# Design review: a minibinder against CheW

The target was the purine-binding chemotaxis protein CheW from a Planctomycetota bacterium.

Target sequence: MSIVDRPSSTSPATTPTNQGVRKHRDANEHKFLSFCLGTETYGVEILKVREIIGLLAITPLPQTPPYVRGVMNLRGRIIPVIDLRLRFALPAVEATKETCVIVLESTDSEGEQTVMGAVVDSVREVQDIPPSAIEPPPEFGCEIPLGYIQGMGKVKDKVILLLEIAEVVGSRERQQIAQAAAAAASSRAAA

The site combined hydrophobic side chains, including L33, I46, V49, V123 and V126, with an accessible stretch of backbone from R50 to G54. Charged target residues such as K31, R75, K97 and E98 bordered it.

Starting binder, 63 residues: PPPPEPSEDIRERRLDRVAGLLRLMREDDEPDMPGFSFDFNDENFEEEFEREFRRFMRRRRRQ

Predicted complex (target, then binder):
Amino acid sequence: MSIVDRPSSTSPATTPTNQGVRKHRDANEHKFLSFCLGTETYGVEILKVREIIGLLAITPLPQTPPYVRGVMNLRGRIIPVIDLRLRFALPAVEATKETCVIVLESTDSEGEQTVMGAVVDSVREVQDIPPSAIEPPPEFGCEIPLGYIQGMGKVKDKVILLLEIAEVVGSRERQQIAQAAAAAASSRAAA
Amino acid sequence: PPPPEPSEDIRERRLDRVAGLLRLMREDDEPDMPGFSFDFNDENFEEEFEREFRRFMRRRRRQ
């Protein structure tokens, strides 16, 4: 039924998939929210994006990895906030009017779901990047550990580094952050 | 209890609209929209988005 939407004028990359029938919701698995860190553009799957907020006051957490900025209170929920520049060993910068927090849901390899905020320099746009436009991460010249990169999306002559959010913060680190965030929440409730 | 979550297609459209608004705000020389929050599961999302969009558009008309 969806075969003949635009069969002719563009790339022959619209071959029907040979890997069986795609699930009802697969269309959104090709869409990413792009954002910037420095001069590079990154992307995350839109299905993992829960909220976008302007940068708010972040309560620092002791005893967490340096890239953990702390926690934010979102309508009574305490959410850990990650500094992606520091996670990727990029130079720190001062927040600007464009600085945002992307609230992400991630599921680890054990099936546990977590919610966290990621500080980014700016949010760009939603982009459709089909699997045929996604290439393996480069073996050369990539500043970020390849385990964090799902692939490189080619869009409008630009390259977008597609992040695997579940790998950016490992299961051990997520546990550590969750414990610190829970302790912070208990402390505020007791106060 | 919290309201049911919107469909994934509705959340996608909401996300796309917010990304567009944020792009317009980046192009503004003197933006004054601190502290915004767009919850893509909020049943009142459309009213909140429209309010922030109108606020931004009124500001741009001041030259």

The binder laid its first helix across the hydrophobic surface and paired a short strand and its flanking loops with the target backbone. All structures and binding outcomes here were computed, and none was measured experimentally.

## L22W/S37E

Predicted affinity for L22W/S37E declined sharply from the baseline, at this point the starting design. Binder L22 had rested against target V123 from the helix, while S37, in the strand, had hydrogen-bonded to target E51 and touched I53. The candidate could not be placed reliably. Tryptophan may have crowded the helix face, or glutamate may have repelled target E51.

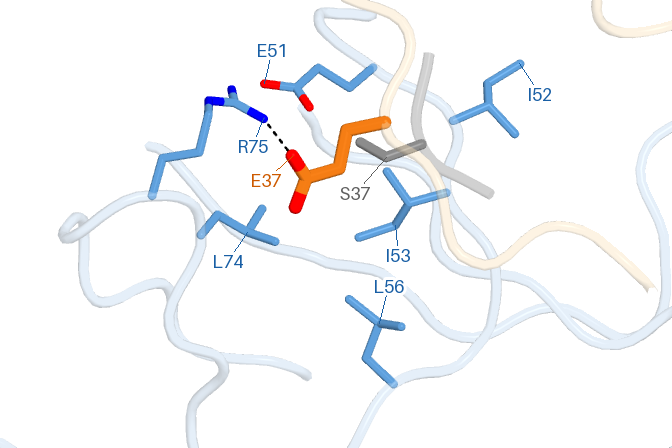
S37E near target E51, I53 and R75, with the old side chain gray, the new one orange and target residues blue. In every panel, a dashed line is a polar contact in that particular model; the description keeps to bonds found in a majority of the models.

## R26K/D28E/S37T

The prediction placed R26K/D28E/S37T far below the baseline. Binder R26, in the helix, had touched target E98 and hydrogen-bonded to the V123 backbone, whereas binder D28 had no lasting contact. No dependable complex emerged. Lysine may have lacked arginine's hydrogen-bonding reach, but threonine also added a branch in the strand, so the cause stayed open.

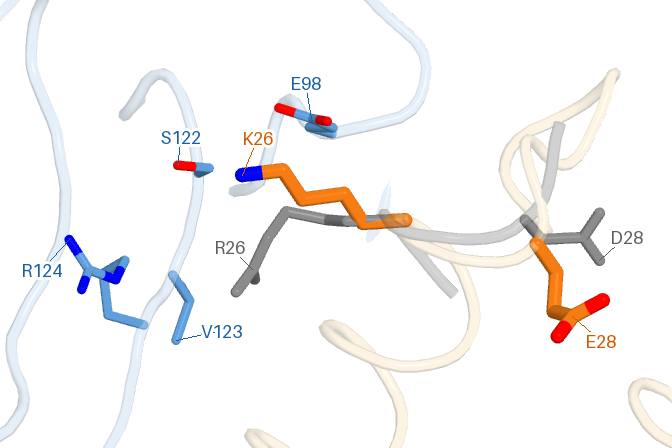
R26K and D28E with target E98, V123 and R124.

## D9L/L22A/F40Q

Modelled binding after D9L/L22A/F40Q was reduced. Binder F40, just past the strand, had lain against target V49 through I52, while helix residue D9 had no regular partner. The candidate's position was uncertain. A polar glutamine at 40 and a small alanine at 22 could each have removed useful hydrophobic surface.

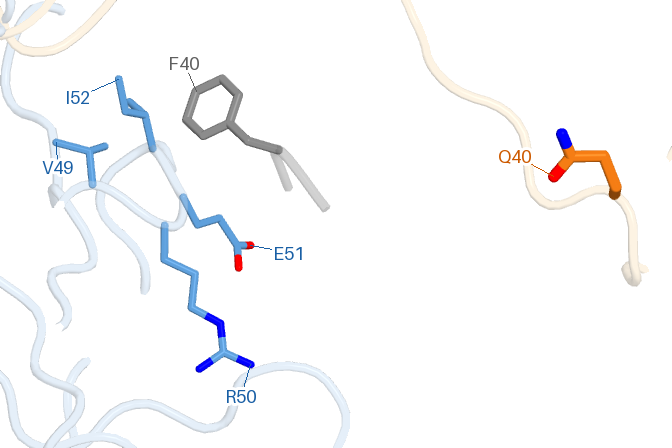
F40Q, overlaid on the earlier pose, beside target V49, R50, E51 and I52.

## D29Y

With D29Y, the complex was expected to be less stable. This binder loop aspartate had only grazed target K97, and the candidate gave no trustworthy arrangement. Losing a negative charge near lysine may have mattered, but so faint a contact did not explain the decline.

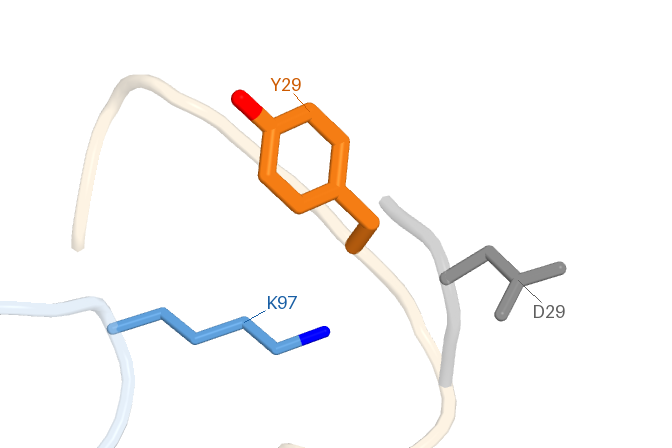
D29Y beside target K97.

## L15Y

Candidate L15Y behaved in the prediction as a compromised binder. From the helix, binder L15 had nestled among target L33, I46 and V49. No clear binding mode was found for tyrosine, whose larger ring and polar hydroxyl probably suited this aliphatic patch poorly.

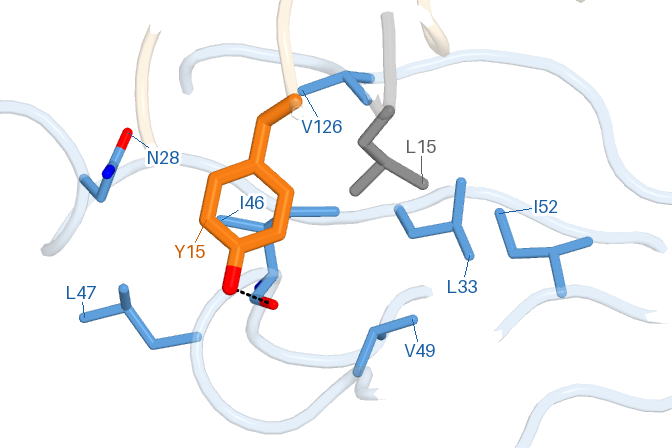
L15Y among target L33, I46, V49, I52 and V126.

## L22F

Computed affinity for L22F fell far below the baseline. Binder leucine had met target V123, but phenylalanine left the complex unresolved. This single replacement suggested that the helix face had little room for a rigid aromatic ring, which could also account for the earlier result involving L22W.

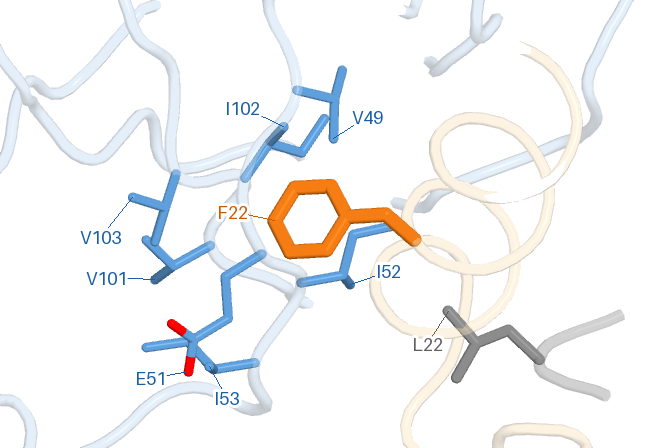
L22F, overlaid on the earlier pose, near target V49, I52, V101 and V103.

## P34N

Modelling placed P34N above the baseline, and the replacement was carried forward. Neither proline nor asparagine at this binder loop position held a target contact, but the surroundings changed. Binder P31 and M33 came against target E98, and M33 formed a backbone hydrogen bond with target K97. Meanwhile, binder R26 lost its packing with target E98, and binder F36 with target I52 and I53. Removing proline's backbone constraint plausibly let the loop settle against the target.

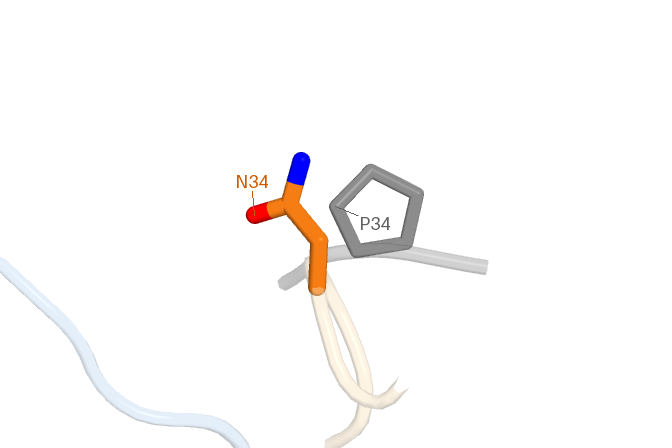
P34N, with no target residue close enough to be drawn.

## V18E/F38W/D39Q

Predicted binding after V18E/F38W/D39Q was greatly reduced. Binder V18 had brushed target I52 from the helix. In the strand, binder F38 had paired with the target I52 backbone, and D39 had formed a salt bridge with target R75 despite lying near E51. The candidate had no reliable placement. A charge beside isoleucine, a bulkier strand residue and loss of the salt bridge were all possible causes.

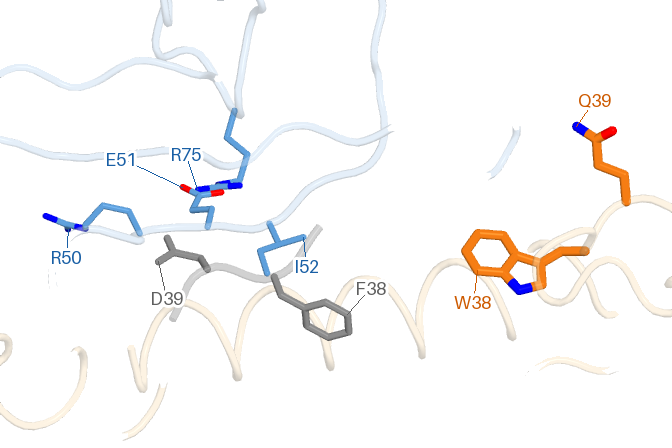
D39Q and F38W, overlaid on the earlier pose, with target R50, E51, I52 and R75.

## L15I/E30L/S37R

With L15I/E30L/S37R, the complex was expected to be more stable, and all three replacements joined P34N in the baseline. Binder I15 kept target L33, I46 and V49, though not the contacts leucine had by then made with I52 and V126. In the loop, L30 gave up glutamate's contact with target K97. Binder R37 lay against target I53, which serine had only skimmed, but brought its charge near target R75.

Binder D16 and R26 also regained packing with target V126 and E98, respectively. Arginine's long aliphatic stem may have helped cover I53, although no replacement could be credited alone.

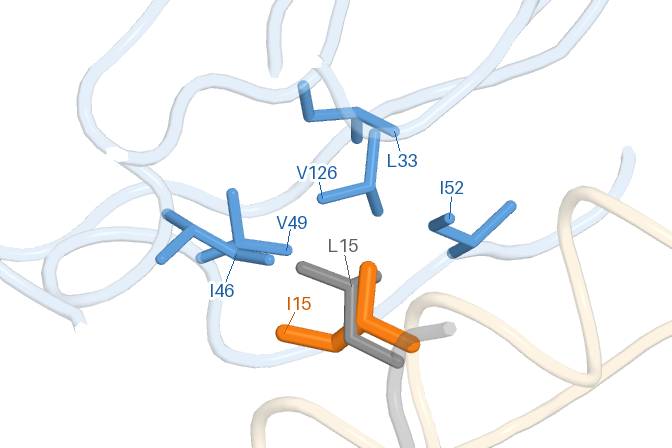
L15I among target L33, I46, V49, I52 and V126.

## E8D/N41Y

Predicted affinity for E8D/N41Y improved on the baseline, and both replacements were kept. Early in the helix, binder E8 had touched target L47 and made a backbone hydrogen bond to N28, but sat close to the negative target D26. The shorter D8 rested against target N28 and L47 without that hydrogen bond or the close like charge. Beyond the strand, binder Y41 leaned on target R50, which asparagine had scarcely reached. Less repulsion, an aromatic face against arginine, or both may have contributed.

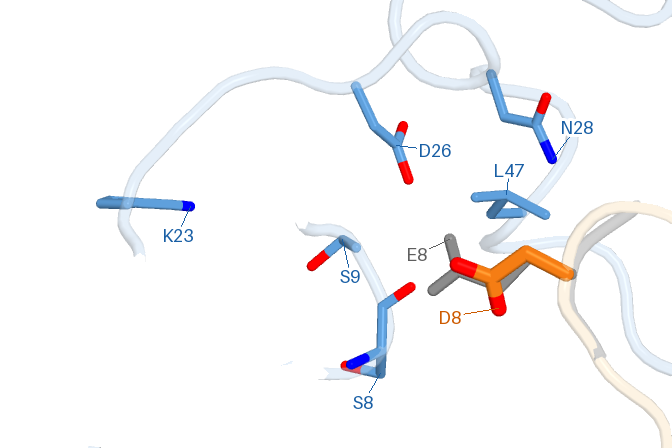
E8D near target D26, N28 and L47.

## E12S/R26N/D32N

The calculation put E12S/R26N/D32N far below the baseline. Binder E12 had lain against target K31 and I46 and formed a salt bridge with the lysine, whereas serine hydrogen-bonded to target N28. Binder N26 made hydrogen bonds to target R124 in place of arginine's packing and its bond to the V123 backbone. Loop residue N32 met target K97 more fully.

New contacts appeared, including a salt bridge from binder D16 to target K31, but binder D8, I15 and F40 lost packing with target L47, V49 and R50, respectively. Shortening two helix side chains may have shifted the whole interface.

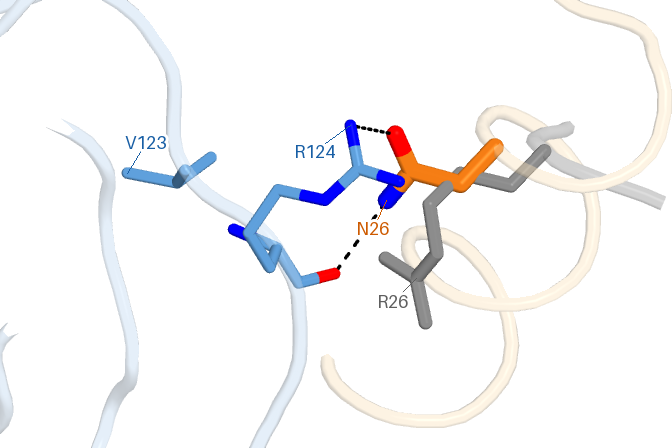
R26N beside target V123 and R124, with the old binder overlaid on the new pose.

## R26A

Computed binding after R26A was reduced. Alanine still touched target E98, but lost the packing with R124 and the hydrogen bond to the V123 backbone. A new contact between binder P31 and target K97 did not compensate. The binder arginine's interactions apparently outweighed the cost of placing it near target R124.

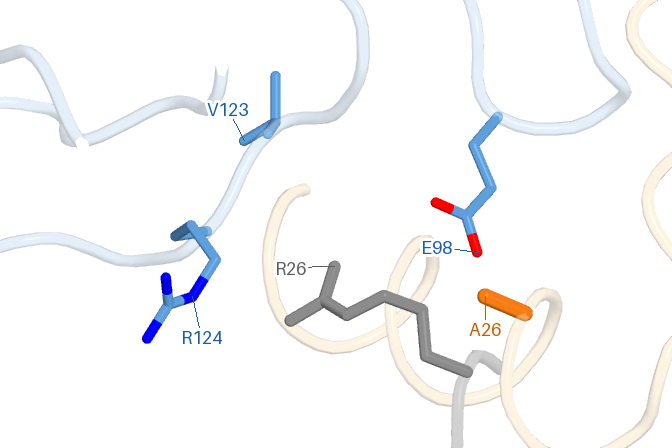
R26A with target E98, V123 and R124.

## D16R

With D16R, the complex was expected to be about as stable as before, so the baseline kept D16. The helix arginine preserved packing with target V126, hydrogen-bonded to its backbone and formed a salt bridge with target D128, while approaching the positive K31. Binder V18 and F36 gained target I52, and binder D29 paired with target K97, but binder P31 and M33 lost packing with target E98, and M33 its backbone bond to K97. The gains and losses seemed to cancel.

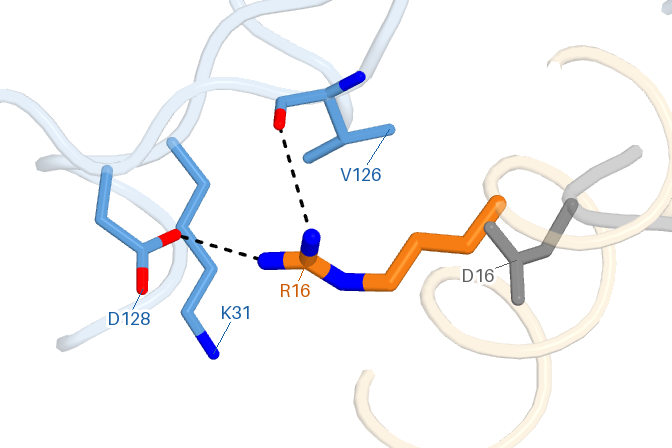
D16R with target K31, V126 and D128.

## D9S/I15S/F40W

Candidate D9S/I15S/F40W was modelled as a severely compromised binder. Binder D9 had been marginal, just reaching target N28, but I15 and F40 had both covered hydrophobic surface around target V49. No convincing complex was obtained. Serine at 15 probably left that patch underfilled, and tryptophan at 40 may have been too large, though neither was tested alone.

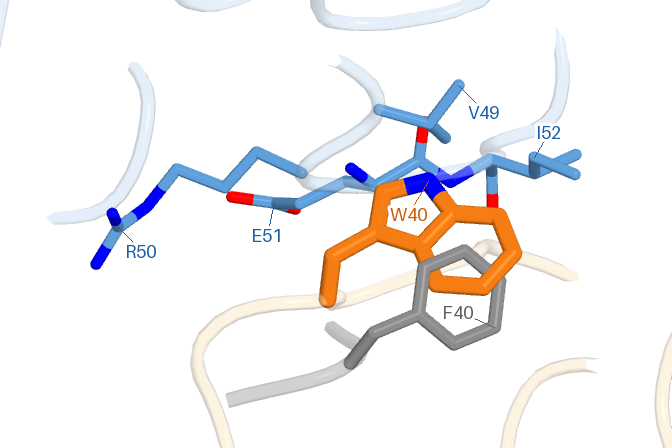
F40W, overlaid on the earlier pose, beside target V49, R50, E51 and I52.

## D8E/D32G/F36Y

Predicted affinity for D8E/D32G/F36Y declined from the baseline. Binder E8 again approached the like charge of target D26. In the binder loop, G32 stayed at the fringe of target K97, and Y36 kept the backbone bond to target G54. Binder R37 gained packing with target R75, while M33 lost target E98. Renewed repulsion or a looser, glycine-containing loop could have been responsible.

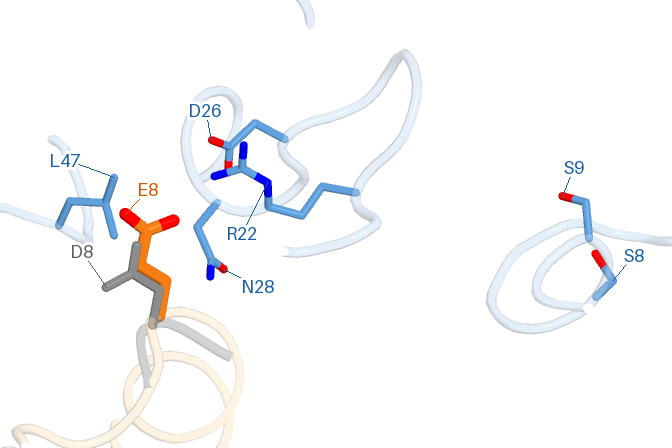
D8E near target D26, N28 and L47.

## D8E/R11L/D16R

The prediction placed D8E/R11L/D16R about level with the baseline, which was retained. Binder E8 kept target L47 but not N28, and L11 settled on L47, which arginine had hardly reached. Binder R16 again engaged target V126 and its backbone. As with D16R alone, binder V18 and D29 gained contacts while P31 and M33 lost some. The other two helix replacements therefore appeared to have little net effect, and glutamate at 8 was not always accompanied by a decline.

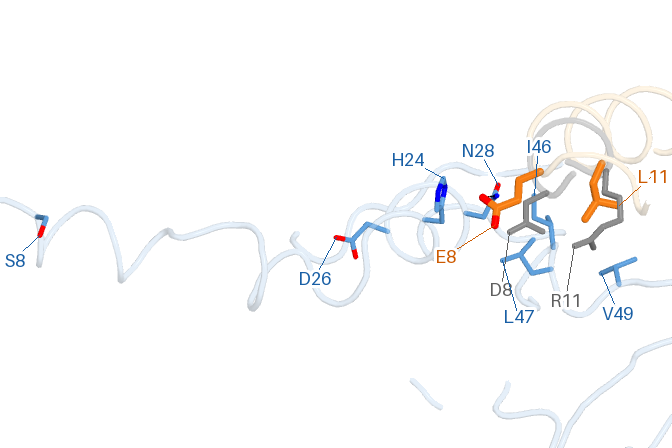
D8E and R11L near target N28, I46, L47 and V49.

## The design with E8D/L15I/E30L/P34N/S37R/N41Y

The best design overall was the baseline reached with E8D/N41Y. It was predicted to bind far better than the start, with a confidently modelled interface.

Final sequence: PPPPEPSDDIRERRIDRVAGLLRLMREDDLPDMNGFRFDFYDENFEEEFEREFRRFMRRRRRQ

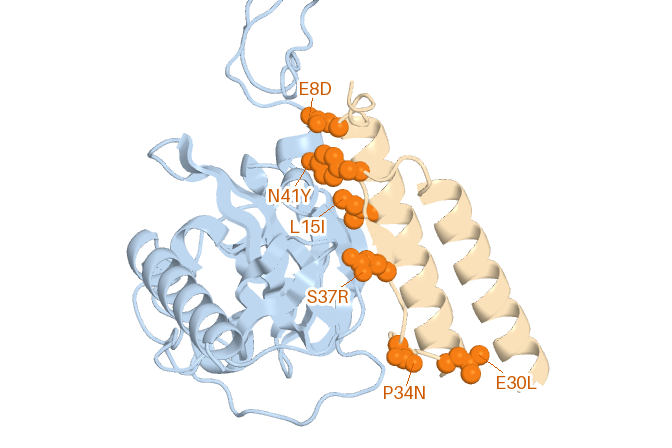
The final complex, with the target pale blue, the binder pale orange and side chains that differ from the start as orange spheres.

## What CheW wanted from a binder

Along the binder helix, the predictions favored medium-sized aliphatic side chains: isoleucine or leucine at 15 against target L33, I46 and V49, and leucine at 22 against target V123. They also favored arginine at 26, reaching the target V123 backbone. Binder E12 supplied a salt bridge to target K31, although its contribution was never isolated.

Around the strand, the favored design used the backbones of binder F36, F38 and F40 to pair with target G54, I52 and R50. Binder F40 added hydrophobic packing, R37 and D39 formed salt bridges with target E51 and R75, and Y41 covered target R50. Support for these side chains came only from combined replacements. In the connecting loop, asparagine at 34 was favored over proline on its own, apparently by letting its neighbors reach target K97 and E98.

The predictions argued most directly against tyrosine at binder positions 15 and 29, phenylalanine at 22 and alanine at 26. Less directly, they discouraged small side chains at 15 and 22, and glutamine or tryptophan at 40. Extra polar contacts at 16 brought no predicted gain when loop contacts were lost alongside them.